# Reshaping a minibinder for an anti-sigma factor antagonist

The starting design was a 68-residue minibinder that set two strands, neighboring loops and a helix against a mostly helical face of an anti-sigma factor antagonist from Bacillota.

Target sequence: MNVTERTVGDIAIVAIEGRLDANTSGVLEGTFVQLVEQGRTKFIFNLSKLDYVSSAGLRILLVAAKKMKALKGSLALIEMTDNVREVFDMSGFSAIFSIYATEAEATQALSE

Starting binder: QPFSDADFVELFEVDGYKAYLSENGFILELRDDDGNVVLSYDARKNDSSDKSEAVEKFSELLRLFLEQ

This is the structural model for those sequences.
Amino acid sequence: MNVTERTVGDIAIVAIEGRLDANTSGVLEGTFVQLVEQGRTKFIFNLSKLDYVSSAGLRILLVAAKKMKALKGSLALIEMTDNVREVFDMSGFSAIFSIYATEAEATQALSE
Amino acid sequence: QPFSDADFVELFEVDGYKAYLSENGFILELRDDDGNVVLSYDARKNDSSDKSEAVEKFSELLRLFLEQ
């Protein structure tokens, strides 16, 4: 699993590639925590290359969402694959995340 | 003993419930303080009525969890 980060304005865009599960979720969590410690409060997680998410992976995303709520920051998810979207829909997670098809849509929403 | 979906992950706890999801993401359980399963849903079963009740309660609890 690979995690990369870039910045657009005050927004951290975190791209997640491969599988997000119990064995790999620590990489995402570590990257997220470091960015928060640097003062970042606006995040886009790009899921376009995320092939699989387990419940442990969903838990890390939930932790990130709760952290952003506590800091009055923002977290958006973009470009979900069909498989990942199905897991989100079945679990009810789709209702609590800000989900957009494209980075441009998410950037516009988080800039408000 | 055929509880091979025993690899449940506790996602959150709120309002006296603990919410669990099986590792593969297909089985969702809400457990009370005593550990009893009070609602469950198995996405591998094609039953939309069960999904509606369990998923709605799960989503409600998720929102409460995020608001705390």
């Amino acid at each position: 699993m690979n995690v990369t980060e870039r910045t657009v304005g005050d927004i951290a865009i975190v791209a997640i590639e491969g599988r997000l599960d119990a064995n790999t979720s620590g990489v995402l969590e570590g990257t997220f925590v470091q960015l928060v410690e640097q003062g970042r409060t606006k995040f886009i997680f790009n899921l376009s290359k995320l092939d699989y998410v387990s419940s442990a992976g969903l838990r890390i995303l939930l932790v990130a969402a709760k952290k952003m709520k506590a800091l009055k920051g923002s977290l958006a998810l973009i470009e979900m694959t069909d498989n990942v979207r199905e897991v989100f829909d079945m679990s009810g997670f789709s209702a609590i995340f800000s989900i957009y098809a494209t980075e441009a849509e998410a950037t516009q929403a988080l800039s408000e | 003993q055929p509880f091979s979906d025993a690899d449940f992950v506790e996602l959150f706890e709120v309002d006296g419930y603990k919410a669990y999801l099986s590792e593969n993401g297909f089985i969702l359980e809400l457990r009370d303080d005593d550990g009893n399963v009070v609602l469950s849903y198995d996405a591998r079963k094609n039953d939309s009525s069960d999904k509606s009740e369990a998923v709605e309660k799960f989503s409600e609890l998720l929102r409460l969890f995020l608001e705390q």

The binder's first strand lay across target S55, A56, R59, L62 and F93, while binder residues 21 to 23 hydrogen-bonded to target S55. Two loops met target M90, and the helix covered target L62, F93 and I96. All structures and binding effects here are a model's predictions, presumably reasonable but not measured.

## The strands and the helix face

The first variant combined V to M at position 9 with G to A at position 25, and gave a predicted gain in affinity. The longer methionine kept valine's contacts with target S55 and A56 and also reached R59, while alanine brushed target L58 and V87. Either could have helped, and both passed into the current lead.

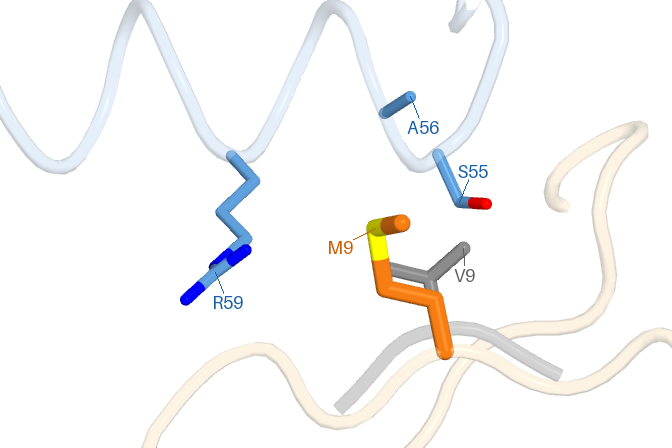
V to M at position 9, with the old side chain gray, the new one orange, and target S55, A56 and R59 blue. The close-ups each come from a single predicted structure, whose polar contacts are dashed; a bond that most other predictions lack is treated as absent in the text.

With S to L at position 22, F to Q at 58, E to R at 67 and Q to Y at 68, predicted target engagement fell sharply. The binder could not be placed reliably, so its new contacts were unknown. Disturbing the serine bonded to target S55, or the ring against target F93, may have contributed.

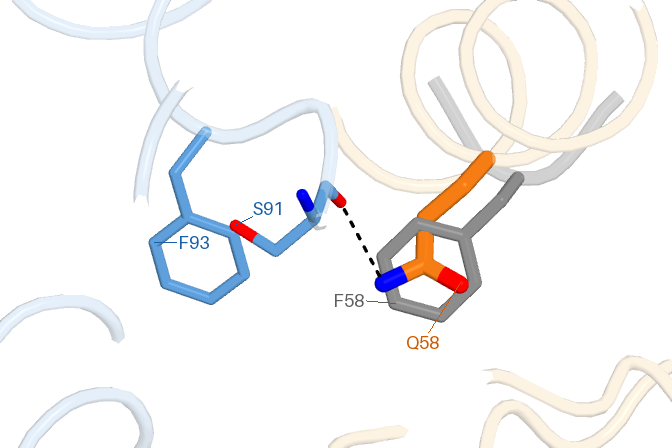
F to Q at position 58, with target S91 and F93.

The computed effect of V to G at position 55 and F to Y at 58, judged against the current lead, was neutral. Glycine gave up a faint contact with target M90. Tyrosine left target F93 to lie against S91 and hydrogen-bond to its backbone, possibly an even trade.

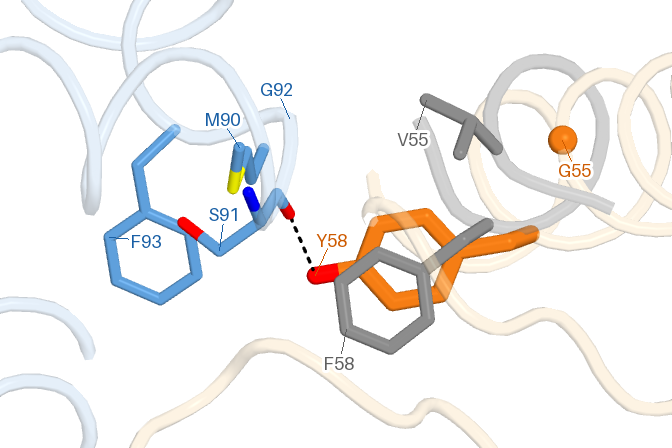
F to Y at position 58 and V to G at 55, with target M90, S91, G92 and F93.

The variant with N to D at position 24 and F to W at 65 brought no predicted gain or loss. Aspartate, like asparagine, only grazed target Y52. Tryptophan kept the contacts with target L62 and K66, suggesting that the smaller ring already sufficed.

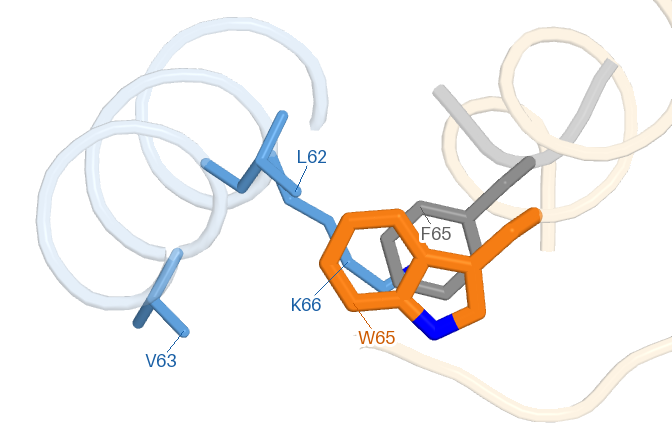
F to W at position 65, with target L62, V63 and K66.

For M to V at position 9 with S to Q at 59, the modelled binding outlook was neutral. Valine lost target A56 and R59, while glutamine settled against target G92. Either glutamine compensated, or the earlier gain owed little to methionine.

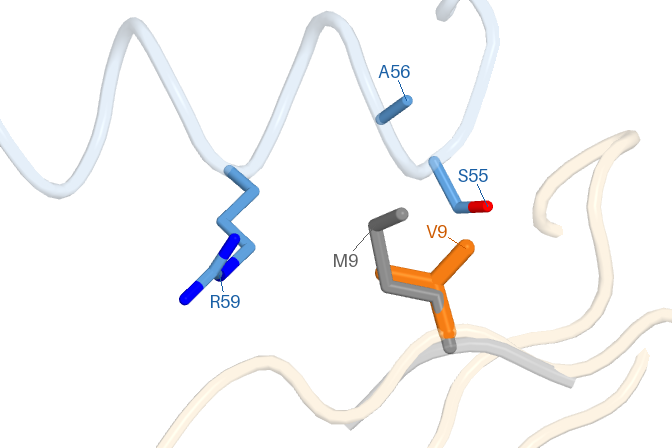
M to V at position 9, with target S55, A56 and R59.

Substituting S to R at position 22 and L to W at 62 gave a large predicted loss in affinity. Arginine lost the hydrogen bond to target S55. The bulky tryptophan left target L62 for S91 and G92, and binder L11 and F58 came off target F93. New contacts elsewhere apparently could not compensate.

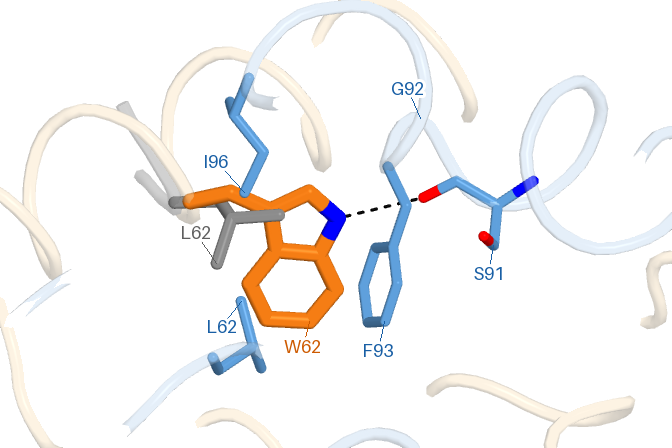
L to W at position 62, with target L62, S91, G92, F93 and I96.

After E to Q at position 23 and F to Y at 65, predicted engagement was comparable to the current lead's. Position 23 bonded to target S55 backbone to backbone, which needs no particular side chain. Tyrosine reproduced phenylalanine's contacts with target L62 and K66.

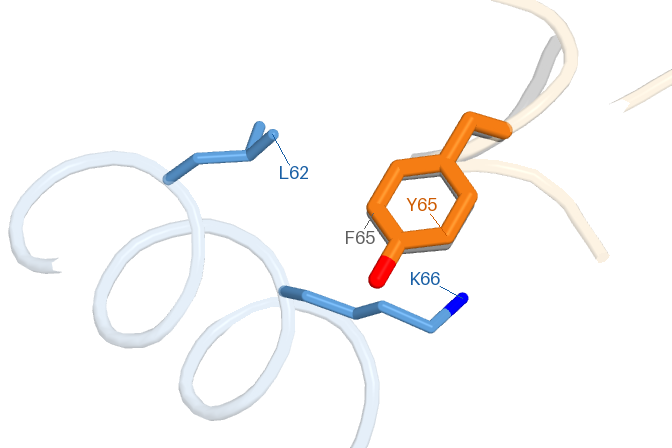
F to Y at position 65, with target L62 and K66.

The effect of E to I at position 10 and L to V at 66 on binding was computed to be neutral. Position 10 still only skimmed target R59. The shorter valine lost target L62, A65 and K66 but kept I96 and met K69, and new helix contacts with target G92 and I96 may have evened the balance.

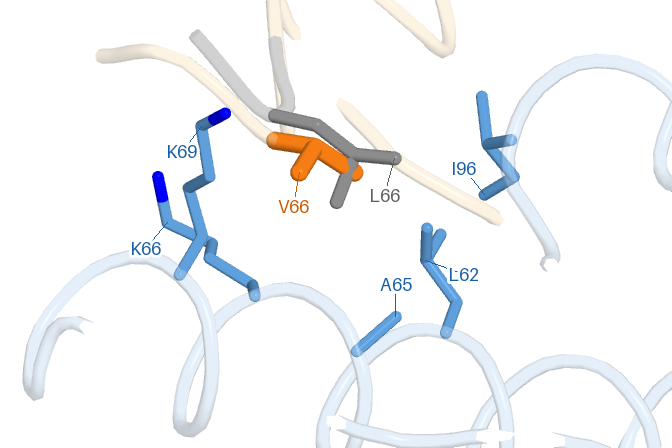
L to V at position 66, with target L62, A65, K66, K69 and I96.

## Around target S55, M90 and K69

The variant with M to D at position 9 and A to W at 43 was predicted to bind worse and was dropped. Aspartate hydrogen-bonded to target S55 but lost A56 and R59, while tryptophan bonded to the backbone of target M90. Such bonds may not repay lost packing or the cost of stripping water from a charge.

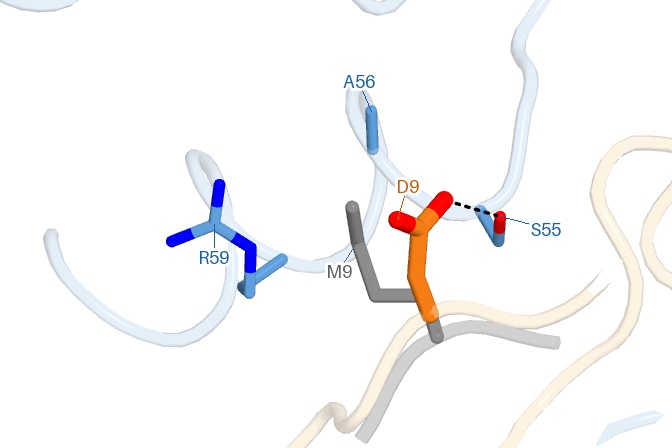
M to D at position 9, with target S55, A56 and R59.

For M to H at position 9 with Y to L at 41, the predicted outlook was strongly negative. Histidine kept only a faint touch on target S55, and leucine lost tyrosine's slight contact with target M90. Both sites loosened, so neither could be singled out.

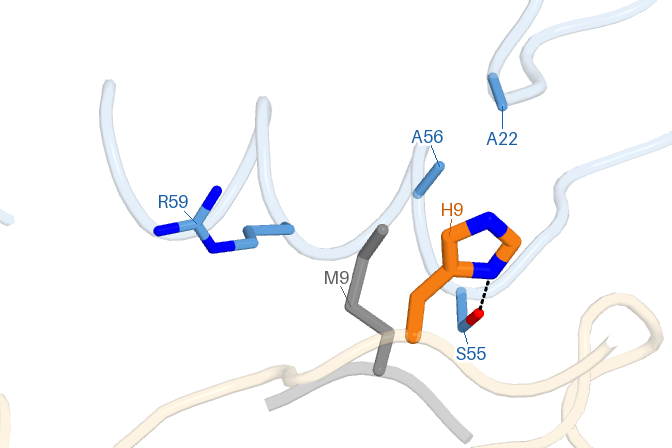
M to H at position 9, with target A22, S55, A56 and R59.

Combining P to S at position 2, A to V at 6, N to D at 24 and E to D at 67 gave a predicted gain in affinity. Positions 2 and 6 had no lasting target contact, and 24 still grazed target Y52. Binder D67 formed a salt bridge with target K69, a plausible but unisolated cause. Elsewhere, binder K51 and S59 engaged target M90 and G92, while binder F58 left target F93. All four substitutions joined the current lead.

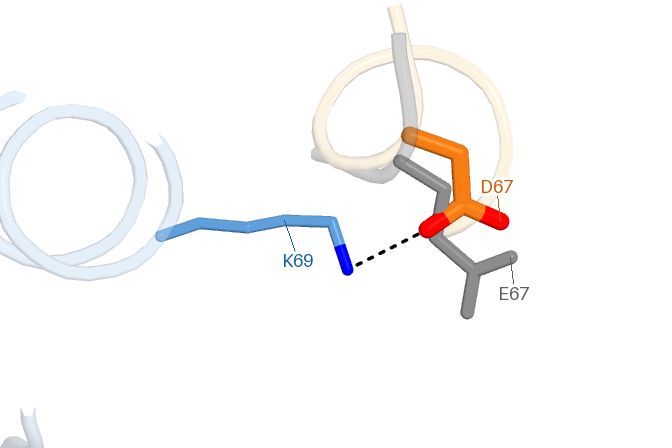
E to D at position 67, with target K69.

With M to I at position 9, S to N at 22, A to S at 25 and D to Y at 67, modelled engagement was greatly reduced. No dependable arrangement of the complex emerged to explain why, though uncharged tyrosine could not have kept the salt bridge to target K69.

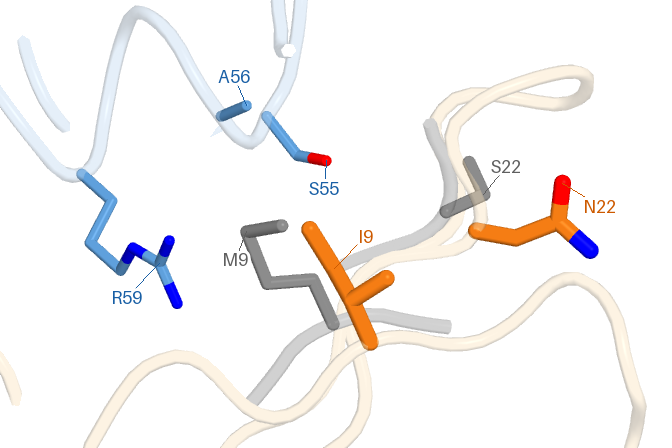
M to I at position 9 and S to N at 22, laid onto the earlier design's pose, with target S55, A56 and R59.

## The sheet and helix over target R59, S91 and I96

The predicted effect of M to I at position 9, L to S at 28, F to L at 58 and L to F at 62 was a large reduction in binding. Positions 9, 58 and 62 kept their partners, but serine lost target S91 and binder K51 left target M90. A small polar residue in the strand may also have weakened the binder's own core.

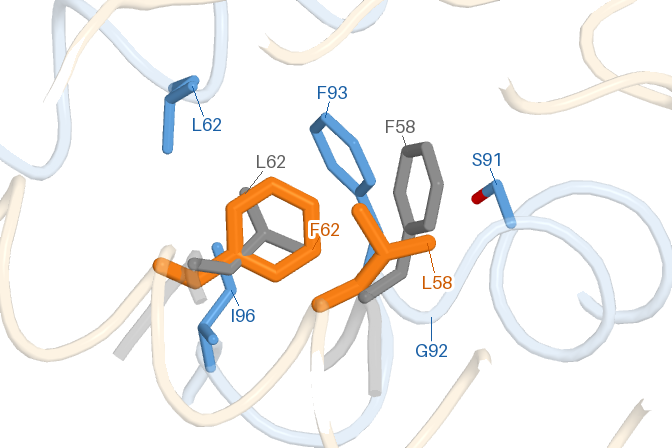
L to F at position 62 and F to L at 58, with target L62, S91, G92, F93 and I96.

The variant with E to F at position 10 and L to I at 11 was predicted to bind better and became the current lead. Phenylalanine only skimmed target R59, while isoleucine kept that residue and exchanged target F93 for S55. Binder E23 and A25 also gained contacts with target S55. Both new residues favor strands, so they may have steadied this edge.

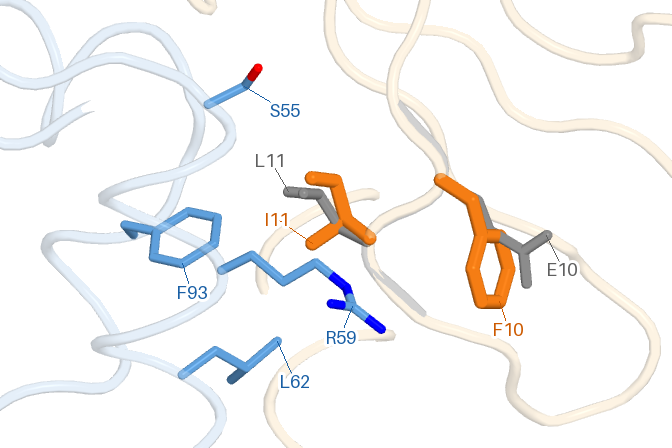
L to I at position 11 and E to F at 10, with target S55, R59, L62 and F93.

For M to A at position 9 with L to Y at 66, the computed outlook was negative. Alanine no longer reached target A56, and tyrosine exchanged target L62 for K69. Binder L21 and L28 also left target S91, and binder A25 left target S55, suggesting a wider loosening.

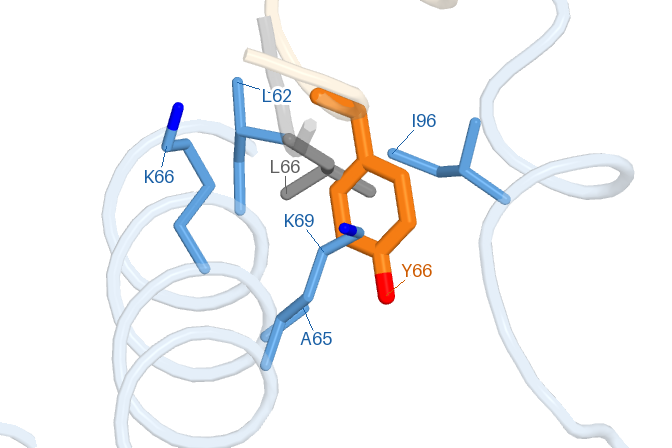
L to Y at position 66, with target L62, A65, K66, K69 and I96.

Substituting I to T at position 11 and F to Y at 58 gave a large predicted loss in affinity. The binder shifted, threonine lost target S55 and R59, and tyrosine found no stable partner. Since that tyrosine had been tolerated in an earlier background, the smaller, more polar threonine was the likelier cause.

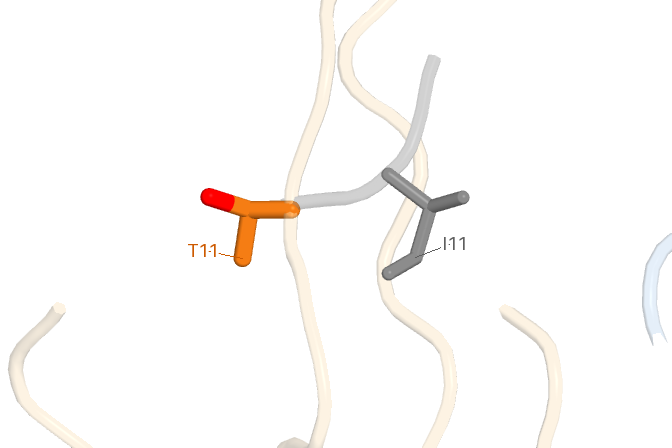
I to T at position 11, with the old binder laid onto the new pose.

## The loop against target E86, V87 and M90

After F to I at position 26 and V to A at 55, predicted engagement was reduced. The ring had spanned target E86, V87 and M90, whereas isoleucine reached only M90. Alanine lost valine's light contacts, and binder A25, L28 and K51 lost their packing against the target.

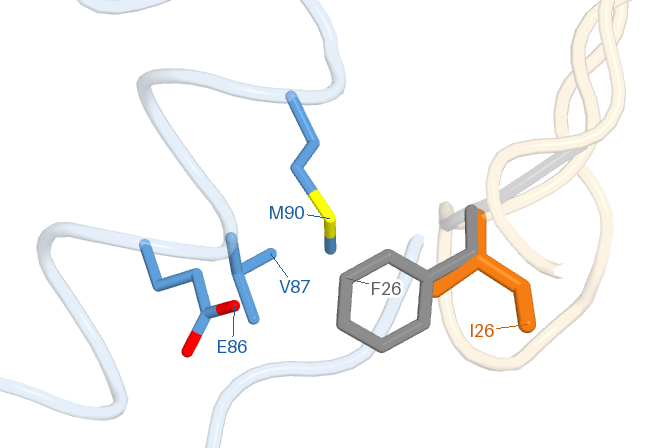
F to I at position 26, with target E86, V87 and M90.

The variant with M to F at position 9 and F to L at 26 showed no predicted gain or loss. Phenylalanine lost target A56, and leucine held only target M90, just as isoleucine had. Contacts at position 26 therefore did not explain why these two variants differed.

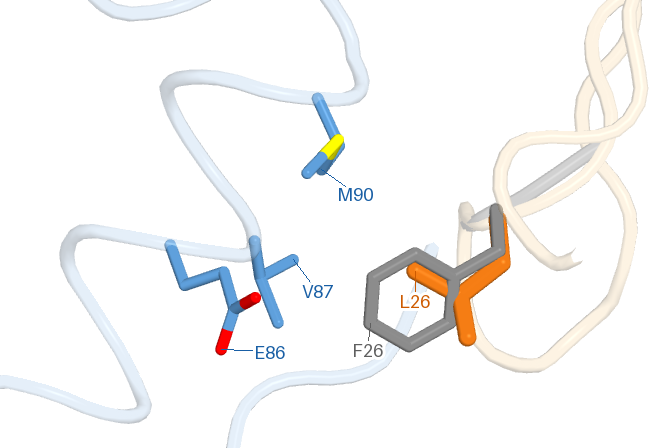
F to L at position 26, with target E86, V87 and M90.

## The whole interface

The best design carried S2, V6, M9, F10, I11, D24, A25 and D67. It was predicted to bind far better than the start, with a confidently modelled interface.

Final binder: QSFSDVDFMFIFEVDGYKAYLSEDAFILELRDDDGNVVLSYDARKNDSSDKSEAVEKFSELLRLFLDQ

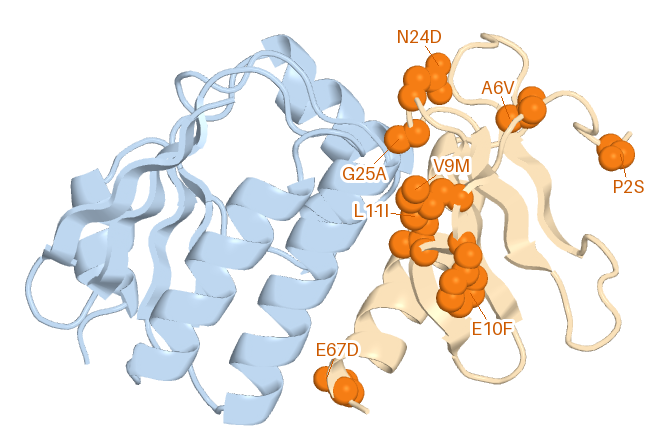
The final complex, with the target pale blue, the binder pale orange and side chains that differ from the start as orange spheres.

The predictions favored a nonpolar strand against target S55, A56 and R59, with isoleucine at binder position 11 and methionine at 9, where valine and phenylalanine also appeared in neutral variants. Binder residues 22 and 23 supplied hydrogen bonds to target S55, with a small alanine nearby at 25. Phenylalanine or leucine at binder position 26 covered target M90, and leucine at 28 met target S91.

Along the binder's helix, they favored leucine at 62 against target L62, F93 and I96, an aromatic ring at 65, leucine or valine at 66, and aspartate at 67 opposite target K69.

They disfavored variants that replaced binder S22 or L62, put polar residues at 11 or 28, or put aspartate, histidine or alanine at 9. Because substitutions always came in combination, each single-position preference remained an inference.